# Nanobody variants against a Burkholderiaceae DUF1064 domain-containing protein

Target, a DUF1064 domain-containing protein: MQQLGRLPTGRMNKTEAAYAAVLAARLHAGEILWFRFEAHKLRLADNTFYTPDFTVITAAGQTEYHEVKGRWTDKARAKTKIAADQYPYRFIAIQRDGRHGWRVEDLTGRRW

Starting nanobody (numbered sequentially, not by an antibody scheme): QVQLQESGGGLVQPGGSLRLSCAASGGTFSNSEMSWVRQAPGEGREWVSSIFVLANIIFYADSVKGRFTIARDNVKNTLYLLMDSLKSDDTAVYYCAKNTYSRRRGNTNHWGQGTQVTVSS

The two are predicted to dock like this:
């Protein structure tokens, strides 16, 4: 009898799955209160939506959106920056940095 | 200085309902997020639900989805949590939180003092 313990690996790429493990460890340690992959869909314009990779609730009860890329392109940054300009949330860009690290950049809109 | 005052807690039987209120004062209208976070005795804090004041974005923890409703009255500057189908696992002190972020000042966090909800037969 095979147990179907299912990570949404068909929905997460390898970089996103690696970052989810980081978030799970932080959740276990009490550094964040909650996270979920693709929990929220933000409207940018008519028929144009942006779903951040991760929604994270910090220890203060505050929402952050973490967008994870192995390589950031201008196109990938554009949707996040457009969302960050329209919504007062914290938008955090996450990029793998070498074999063992993560580079973190705050893309939260400057008018906030 | 922002002040948050929760009310509406009490003792209720399983299956019952309560409405919690969080009156906010002393702050300016801004890019605030408001949340409900609960803590049962001897447990860590558990996020319940959040709303951004300006953006109409609402979401819930899985443990309360379909049973709890977060709402805000912007005229009264009051946050609500409507709790239906209460279970013993919902017993906790419920805190409201207000979080404001700006690139210049970083995070500003405020908590209320909490209101007790007890669900028991």
């Amino acid at each position: 009898m095979q147990q179907l313990g299912r990570l949404p690996t068909g929905r997460m790429n390898k970089t996103e799955a690696a970052y989810a493990a980081v978030l799970a460890a932080r959740l276990h340690a009490g550094e964040i209160l909650w996270f979920r992959f693709e929990a929220h869909k933000l409207r940018l314009a008519d028929n144009t939506f942006y779903t951040p990779d991760f929604t994270v609730i910090t220890a203060a009860g505050q929402t952050e959106y973490h967008e994870v890329k192995g390589r950031w392109t201008d196109k990938a940054r554009a949707k996040t920056k457009i969302a960050a300009d329209q919504y007062p949330y914290r938008f955090i860009a996450i990029q793998r940095d070498g074999r063992h690290g993560w580079r973190v950049e705050d893309l939260t809109g400057r008018r906030w | 200085q922002v002040q948050l005052q929760e009310s509406g807690g009490g003792l209720v039987q399983p299956g019952g309902s309560l409405r919690l209120s969080c009156a906010a004062s002393g702050g300016t209208f801004s890019n605030s997020e408001m949340s409900w976070v609960r803590q049962a005795p001897g447990e860590g804090r558990e996020w319940v639900s959040s709303i951004f004041v300006l953006a109409n974005i609402i979401f819930y923890a899985d443990s309360v989805k379909g049973r709890f409703t977060i709402a805000r009255d912007n005229v009264k500057n009051t946050l609500y949590l409507l709790m239906d189908s209460l279970k013993s696992d919902d017993t906790a002190v419920y805190y409201c939180a207000k979080n404001t972020y700006s690139r210049r000042r970083g995070n500003t966090n405020h908590w209320g003092q909490g209101t007790q909800v007890t669900v028991s037969s």

All structures and outcomes here are computational predictions, not laboratory measurements.

## 1. F52Y and Y101R

In the starting nanobody, CDR2's Phe52 lay against target Pro88 and Tyr89, while CDR3's Tyr101 contacted target Arg90 and Thr108 and hydrogen-bonded to Asp106. Predicted binding was improved, and both mutations were kept. Tyr52 retained its partners; Arg101 lost the Asp106 bond but reached target Trp112. That packing may have helped, despite the like charge of nearby Arg90.

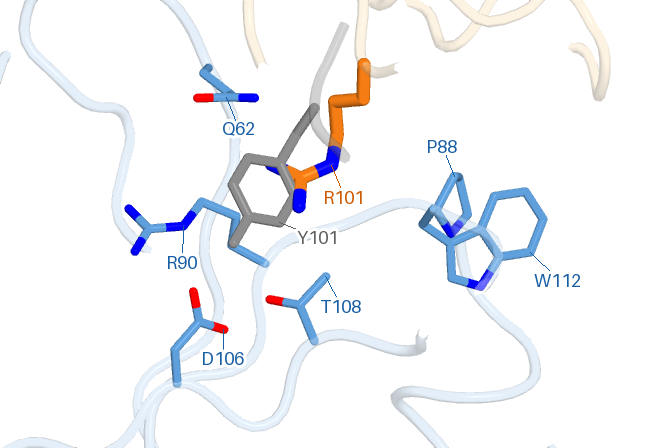
Y101R near target Arg90 and Trp112, with the old side chain gray, the new orange and target residues blue. The close-ups each come from a single predicted structure, whose polar contacts are dashed; the text counts only contacts that most of the models share.

## 2. E33H and R101W

Glu33 in CDR1 hydrogen-bonded to both the backbone and side chain of target Thr63, and binder Arg101 touched target Arg90, Thr108 and Trp112. The variant was predicted to bind far worse and could not be placed reliably. Histidine may have been unable to reproduce the carboxylate's bonds.

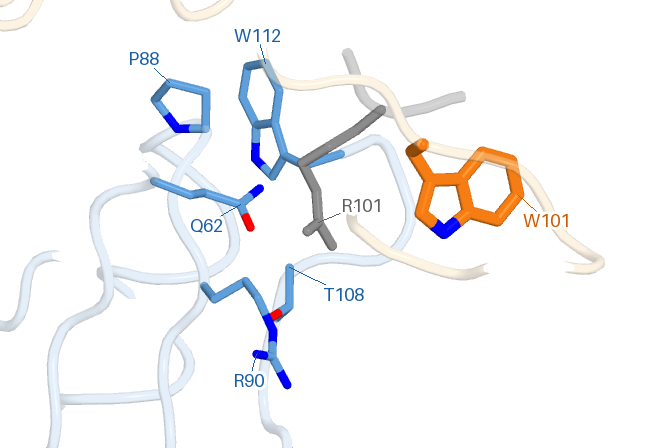
R101W overlaid on the earlier pose, near target Arg90 and Trp112.

## 3. I57F, A97W and R101Q

Alongside Arg101, this variant altered CDR2's Ile57, which rested on target Tyr87 and Tyr89, and CDR3's Ala97, which grazed target Ala60. The calculation strongly disfavored it. No dependable pose emerged, so crowding by the bulky tryptophan remained a conjecture.

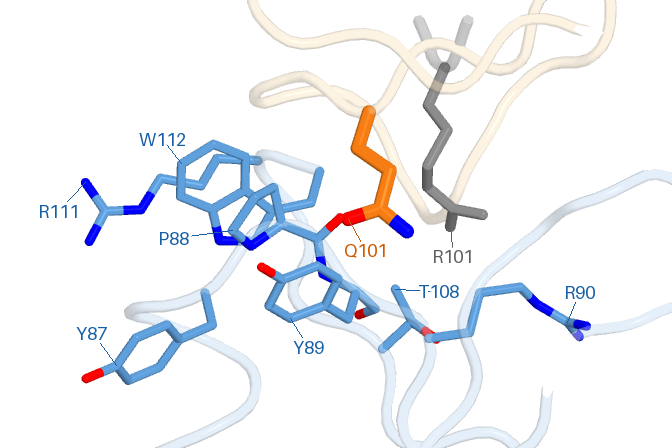
R101Q near target Arg90, Thr108 and Trp112.

## 4. Y52W and N99Y

Binder Tyr52 contacted target Pro88 and Tyr89, while CDR3's Asn99 touched target Gln62 and hydrogen-bonded to the Ala60 backbone. Predicted affinity was much lower. Trp52 exchanged Tyr89 for target Tyr87 and Trp112, Tyr99 lacked the backbone bond, and binder Asn107 and Asn109 also lost hydrogen bonds. The larger rings may have disturbed this polar network.

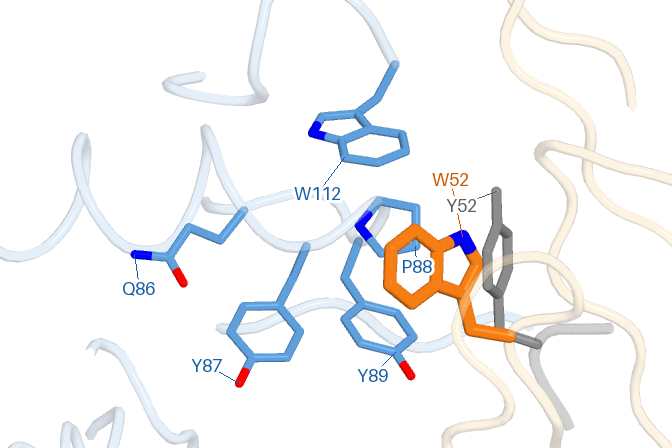
Y52W near target Tyr87, Pro88 and Trp112.

## 5. I57K and N109I

Binder Ile57 sat against target Tyr87 and Tyr89, and CDR3's Asn109 bonded to the backbone of target Ala60. Replacing them was predicted to be severely damaging and left the binding mode uncertain. Charge at a nonpolar contact, or loss of the bonding amide, could have been responsible.

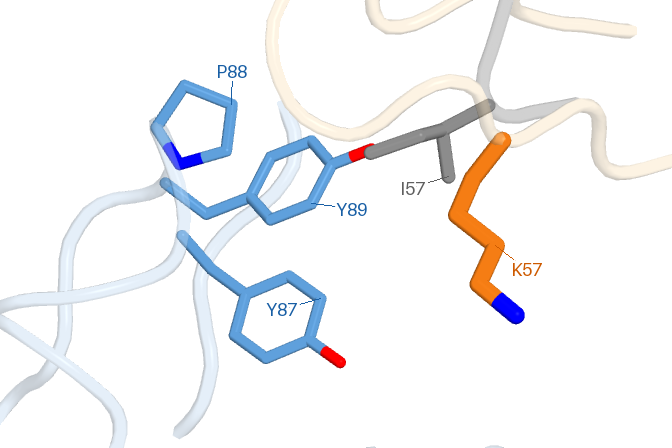
I57K overlaid on the earlier pose, near target Tyr87 and Tyr89.

## 6. Y52W, N99V and N109D

Binder Tyr52 met target Pro88 and Tyr89, and both asparagines bonded to the backbone of target Ala60. Predicted binding was greatly reduced, with no trustworthy pose. Neither valine nor charged aspartate donates side-chain hydrogen bonds, which may have mattered here.

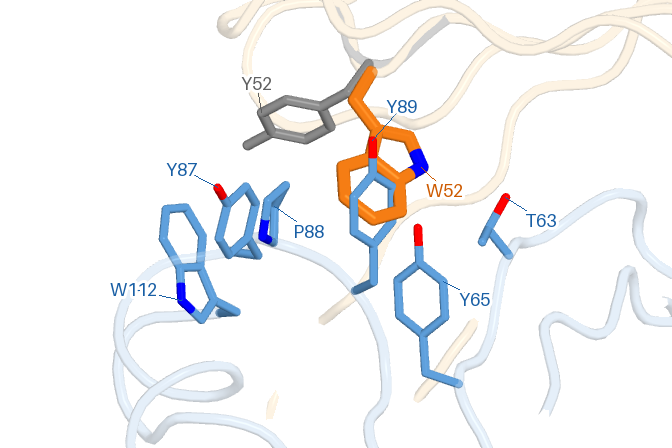
Y52W overlaid on the earlier pose, near target Pro88 and Tyr89.

## 7. S50R and R101F

Ser50 in CDR2 brushed target Gly61 and Thr63, while binder Arg101 lay against target Arg90, Thr108 and Trp112. This pair was heavily disfavored by the calculation. Its contacts were unresolved, but arginine may have been too long for the serine's space.

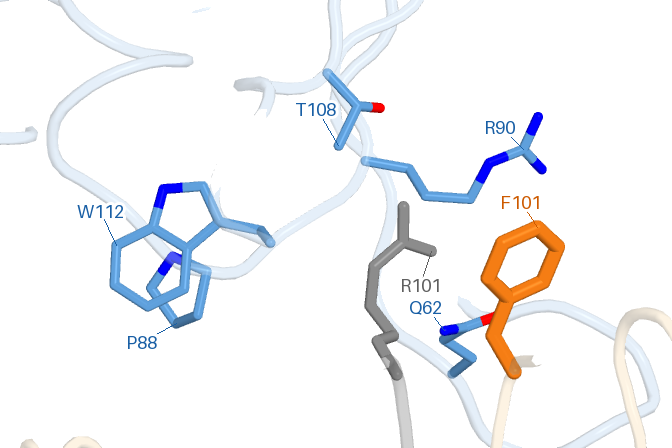
R101F overlaid on the earlier pose, near target Arg90 and Thr108.

## 8. Y52Q, R101Y and R103E

Binder Tyr52 touched target Pro88 and Tyr89, while CDR3's Arg101 and Arg103 faced like charges in target Arg90 and Arg110, respectively. Predicted affinity was higher, making this the best design so far. In a shifted pose, Gln52 hydrogen-bonded to target Thr63 and Tyr65, Tyr101 contacted target Thr108 and Trp112, and Glu103 formed a salt bridge with Arg110. The new polar bonds plausibly helped, although no mutation was isolated.

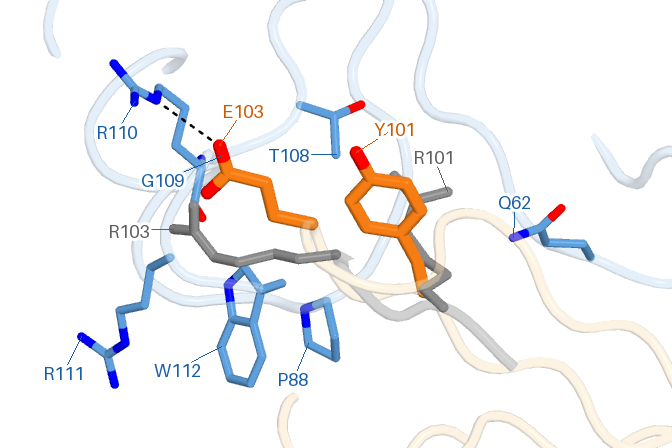
R101Y and R103E near target Thr108, Arg110 and Trp112.

## 9. S35G, I57V and S102R

Ser35 in CDR1 bonded to the backbone of target Gly61, binder Ile57 now touched target His40, and CDR3's Ser102 skimmed target Trp112. The variant was predicted to bind much worse. Val57 kept His40 and Arg102 made only glancing contacts, but Gly35 made no stable contact. Loss of the Ser35 hydroxyl probably contributed.

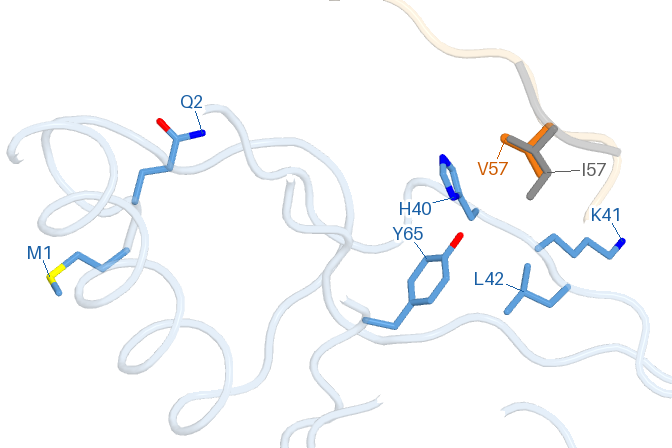
I57V near target His40 and Tyr65.

## 10. I51D and L54F

In CDR2, Ile51 had no lasting target contact, whereas Leu54 lay against target Pro88 and Trp112. Predicted binding was essentially unchanged, and neither mutation was kept. Asp51 likewise lacked contacts and Phe54 retained leucine's partners, suggesting that either hydrophobic side chain suited that surface.

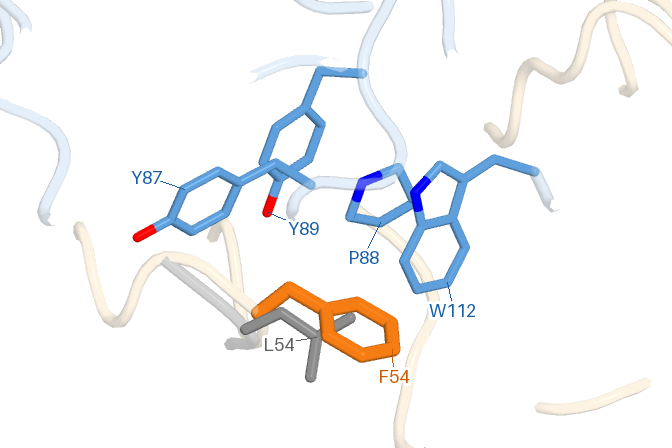
L54F near target Pro88 and Trp112.

## 11. E103R and N107P

In CDR3, Glu103 paired with target Arg110, and Asn107 hydrogen-bonded to target Gln62. The mutations were predicted to be highly advantageous and were carried forward. Arg103 gave up the salt bridge but lay against target Thr108 and bonded to its backbone. Pro107 hardly reached Gln62, yet binder Thr100 gained a backbone bond to that residue, and binder Tyr101 bonded to target Arg90. Proline restricts backbone motion and may have settled the loop, though its effect could not be separated from arginine's.

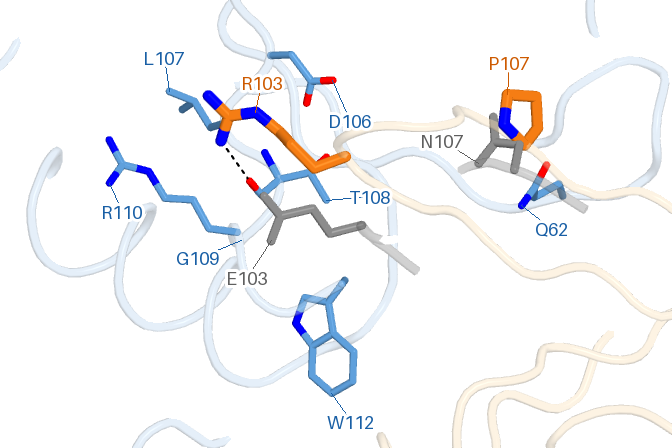
E103R and N107P near target Gln62, Thr108 and Arg110, with the old binder overlaid on the new pose.

## 12. I57L and N99D

Binder Ile57 contacted target His40, and binder Asn99 engaged target Gln62 and the Ala60 backbone. Predicted affinity was far lower, and no reliable complex was obtained. Both mutations roughly preserved size, so altered branching or loss of the amide donor may have mattered.

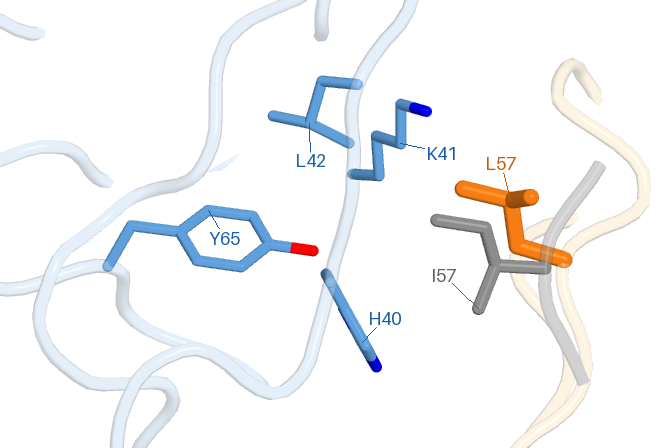
I57L overlaid on the earlier pose, near target His40.

## 13. L54R and N99S

Binder Leu54 rested on target Pro88 and Trp112, while binder Asn99 bonded to target Ala60. Predicted binding was sharply reduced. Arg54 kept the packing but approached target Arg111, and the shorter Ser99 lost the Ala60 bond. Charge repulsion and the missing bond were both plausible causes.

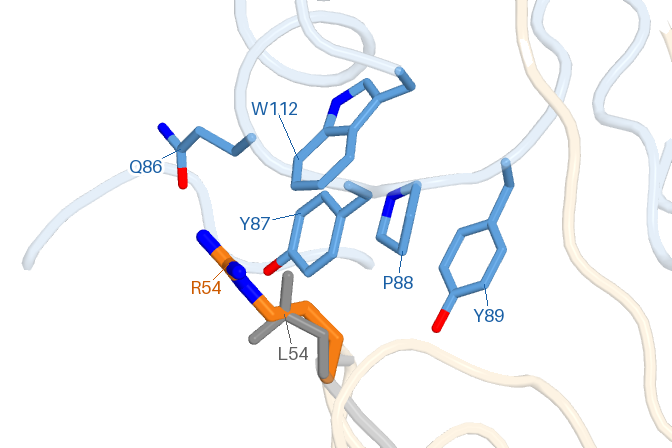
L54R near target Pro88 and Trp112.

## 14. L54P, Y101F and N109D

Binder Leu54 touched target Pro88 and Trp112; binder Tyr101 hydrogen-bonded to target Arg90 and Asp106, and binder Asn109 to target Gln62. The combination was predicted to be very damaging and yielded no credible pose. Proline may have distorted CDR2, while removing the hydroxyl and amide may have cost CDR3 its bonds.

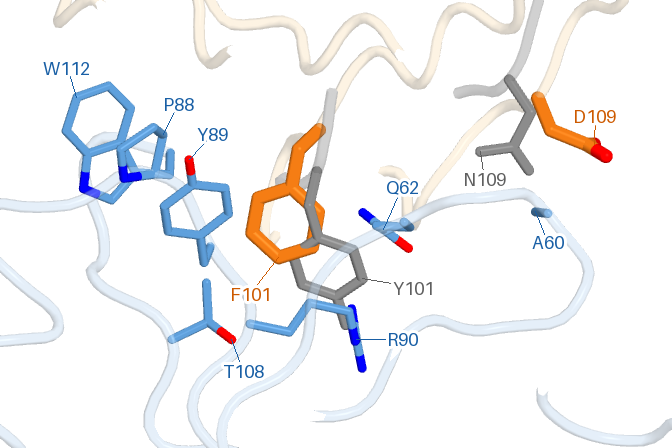
Y101F and N109D near target Ala60, Gln62 and Arg90.

## 15. N31Y, N99Y and R103M

Asn31 in CDR1 contacted target Pro88 and Trp112, while binder Asn99 and Arg103 bonded to the backbones of target Ala60 and Thr108, respectively. The variant was predicted to bind worse. Tyr31 kept only Trp112, and Met103 exchanged Thr108 for packing against target Arg110. Unlike in variant 4, Tyr99 bonded to the target backbone at Ala60 and Gly61, perhaps limiting the loss.

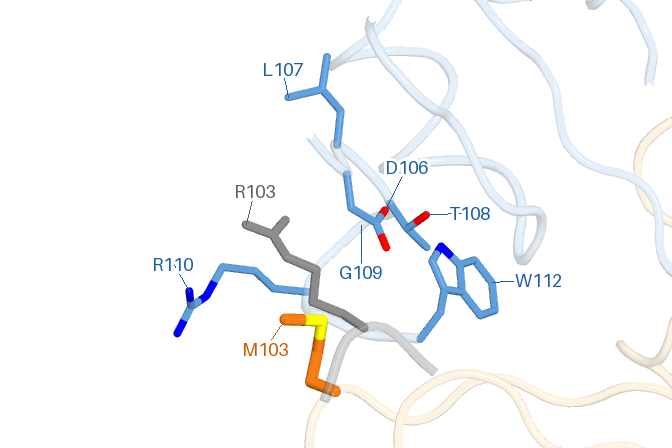
R103M near target Thr108, Arg110 and Trp112.

## 16. Q52Y and S102Y

Binder Gln52 bonded to target Thr63 and Tyr65, and binder Ser102 lightly touched target Trp112. The calculation strongly disfavored the two tyrosines. The pose shifted, Tyr52 contacted only target Pro88, Tyr102 remained peripheral, and binder Leu54 lost its packing. Mirroring variant 8, this suggested that a ring at position 52 seated CDR2 less favorably than glutamine.

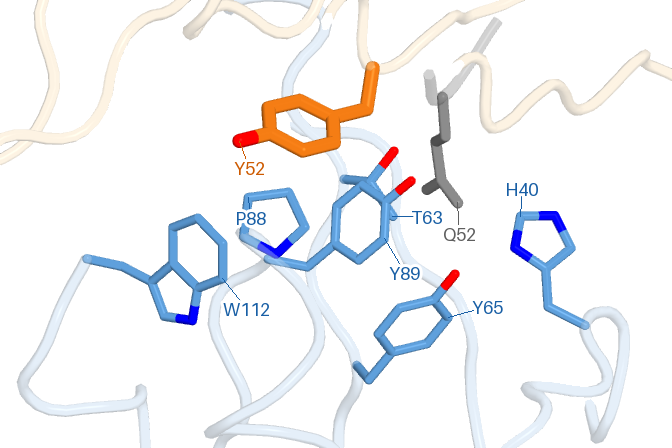
Q52Y near target Thr63, Tyr65 and Pro88.

## 17. R103K and P107Y

Binder Arg103 bonded to the target backbone at Thr108 and Trp112, while binder Pro107 grazed target Gln62. Predicted affinity was lower. Lys103 bonded instead to the backbone of target Asp106, and Tyr107 to target Glu64. These additions apparently did not offset the lost bonds or proline's rigidity.

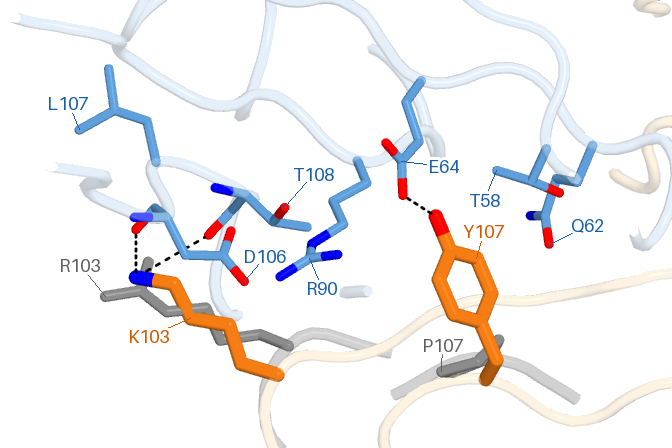
R103K and P107Y near target Glu64, Asp106 and Thr108.

## The final design and the target's preferences

Variant 11 was the best overall: QVQLQESGGGLVQPGGSLRLSCAASGGTFSNSEMSWVRQAPGEGREWVSSIQVLANIIFYADSVKGRFTIARDNVKNTLYLLMDSLKSDDTAVYYCAKNTYSRRRGPTNHWGQGTQVTVSS

It was predicted to bind far better than the starting nanobody. Because positions 101 and 103 had reverted, it differed only by F52Q and N107P.

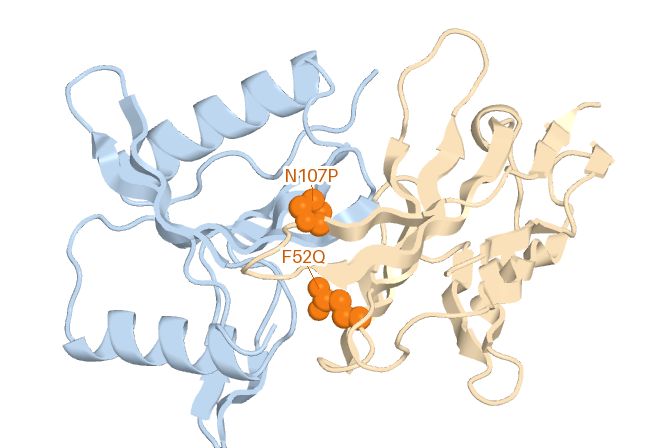
The final complex, with the target pale blue, the binder pale orange and side chains differing from the start as orange spheres.

The predictions favored a binder with polar side chains along target residues 60–65: a carboxylate at 33, a small hydroxyl at 35, and amides at 52, 99 and 109. In CDR3 they also favored Tyr101 against target Arg90 and Asp106, Arg103 against target Thr108, and proline at 107, probably for loop shape.

Hydrophobic packing completed the modelled interface. Leucine or phenylalanine at binder position 54 covered target Pro88 and Trp112, and binder Ile57 met target His40. Framework residues Val37, Trp47 and Phe59, which were never varied, together covered target Leu33, Trp34 and Ile57.

The predictions argued against bulk at binder positions 50, 97 and 102, a ring at 52, arginine or proline at 54, and replacement of Glu33, Ser35, Ile57, Asn99 or Asn109. Since every variant combined mutations, these single-position preferences remained inferences.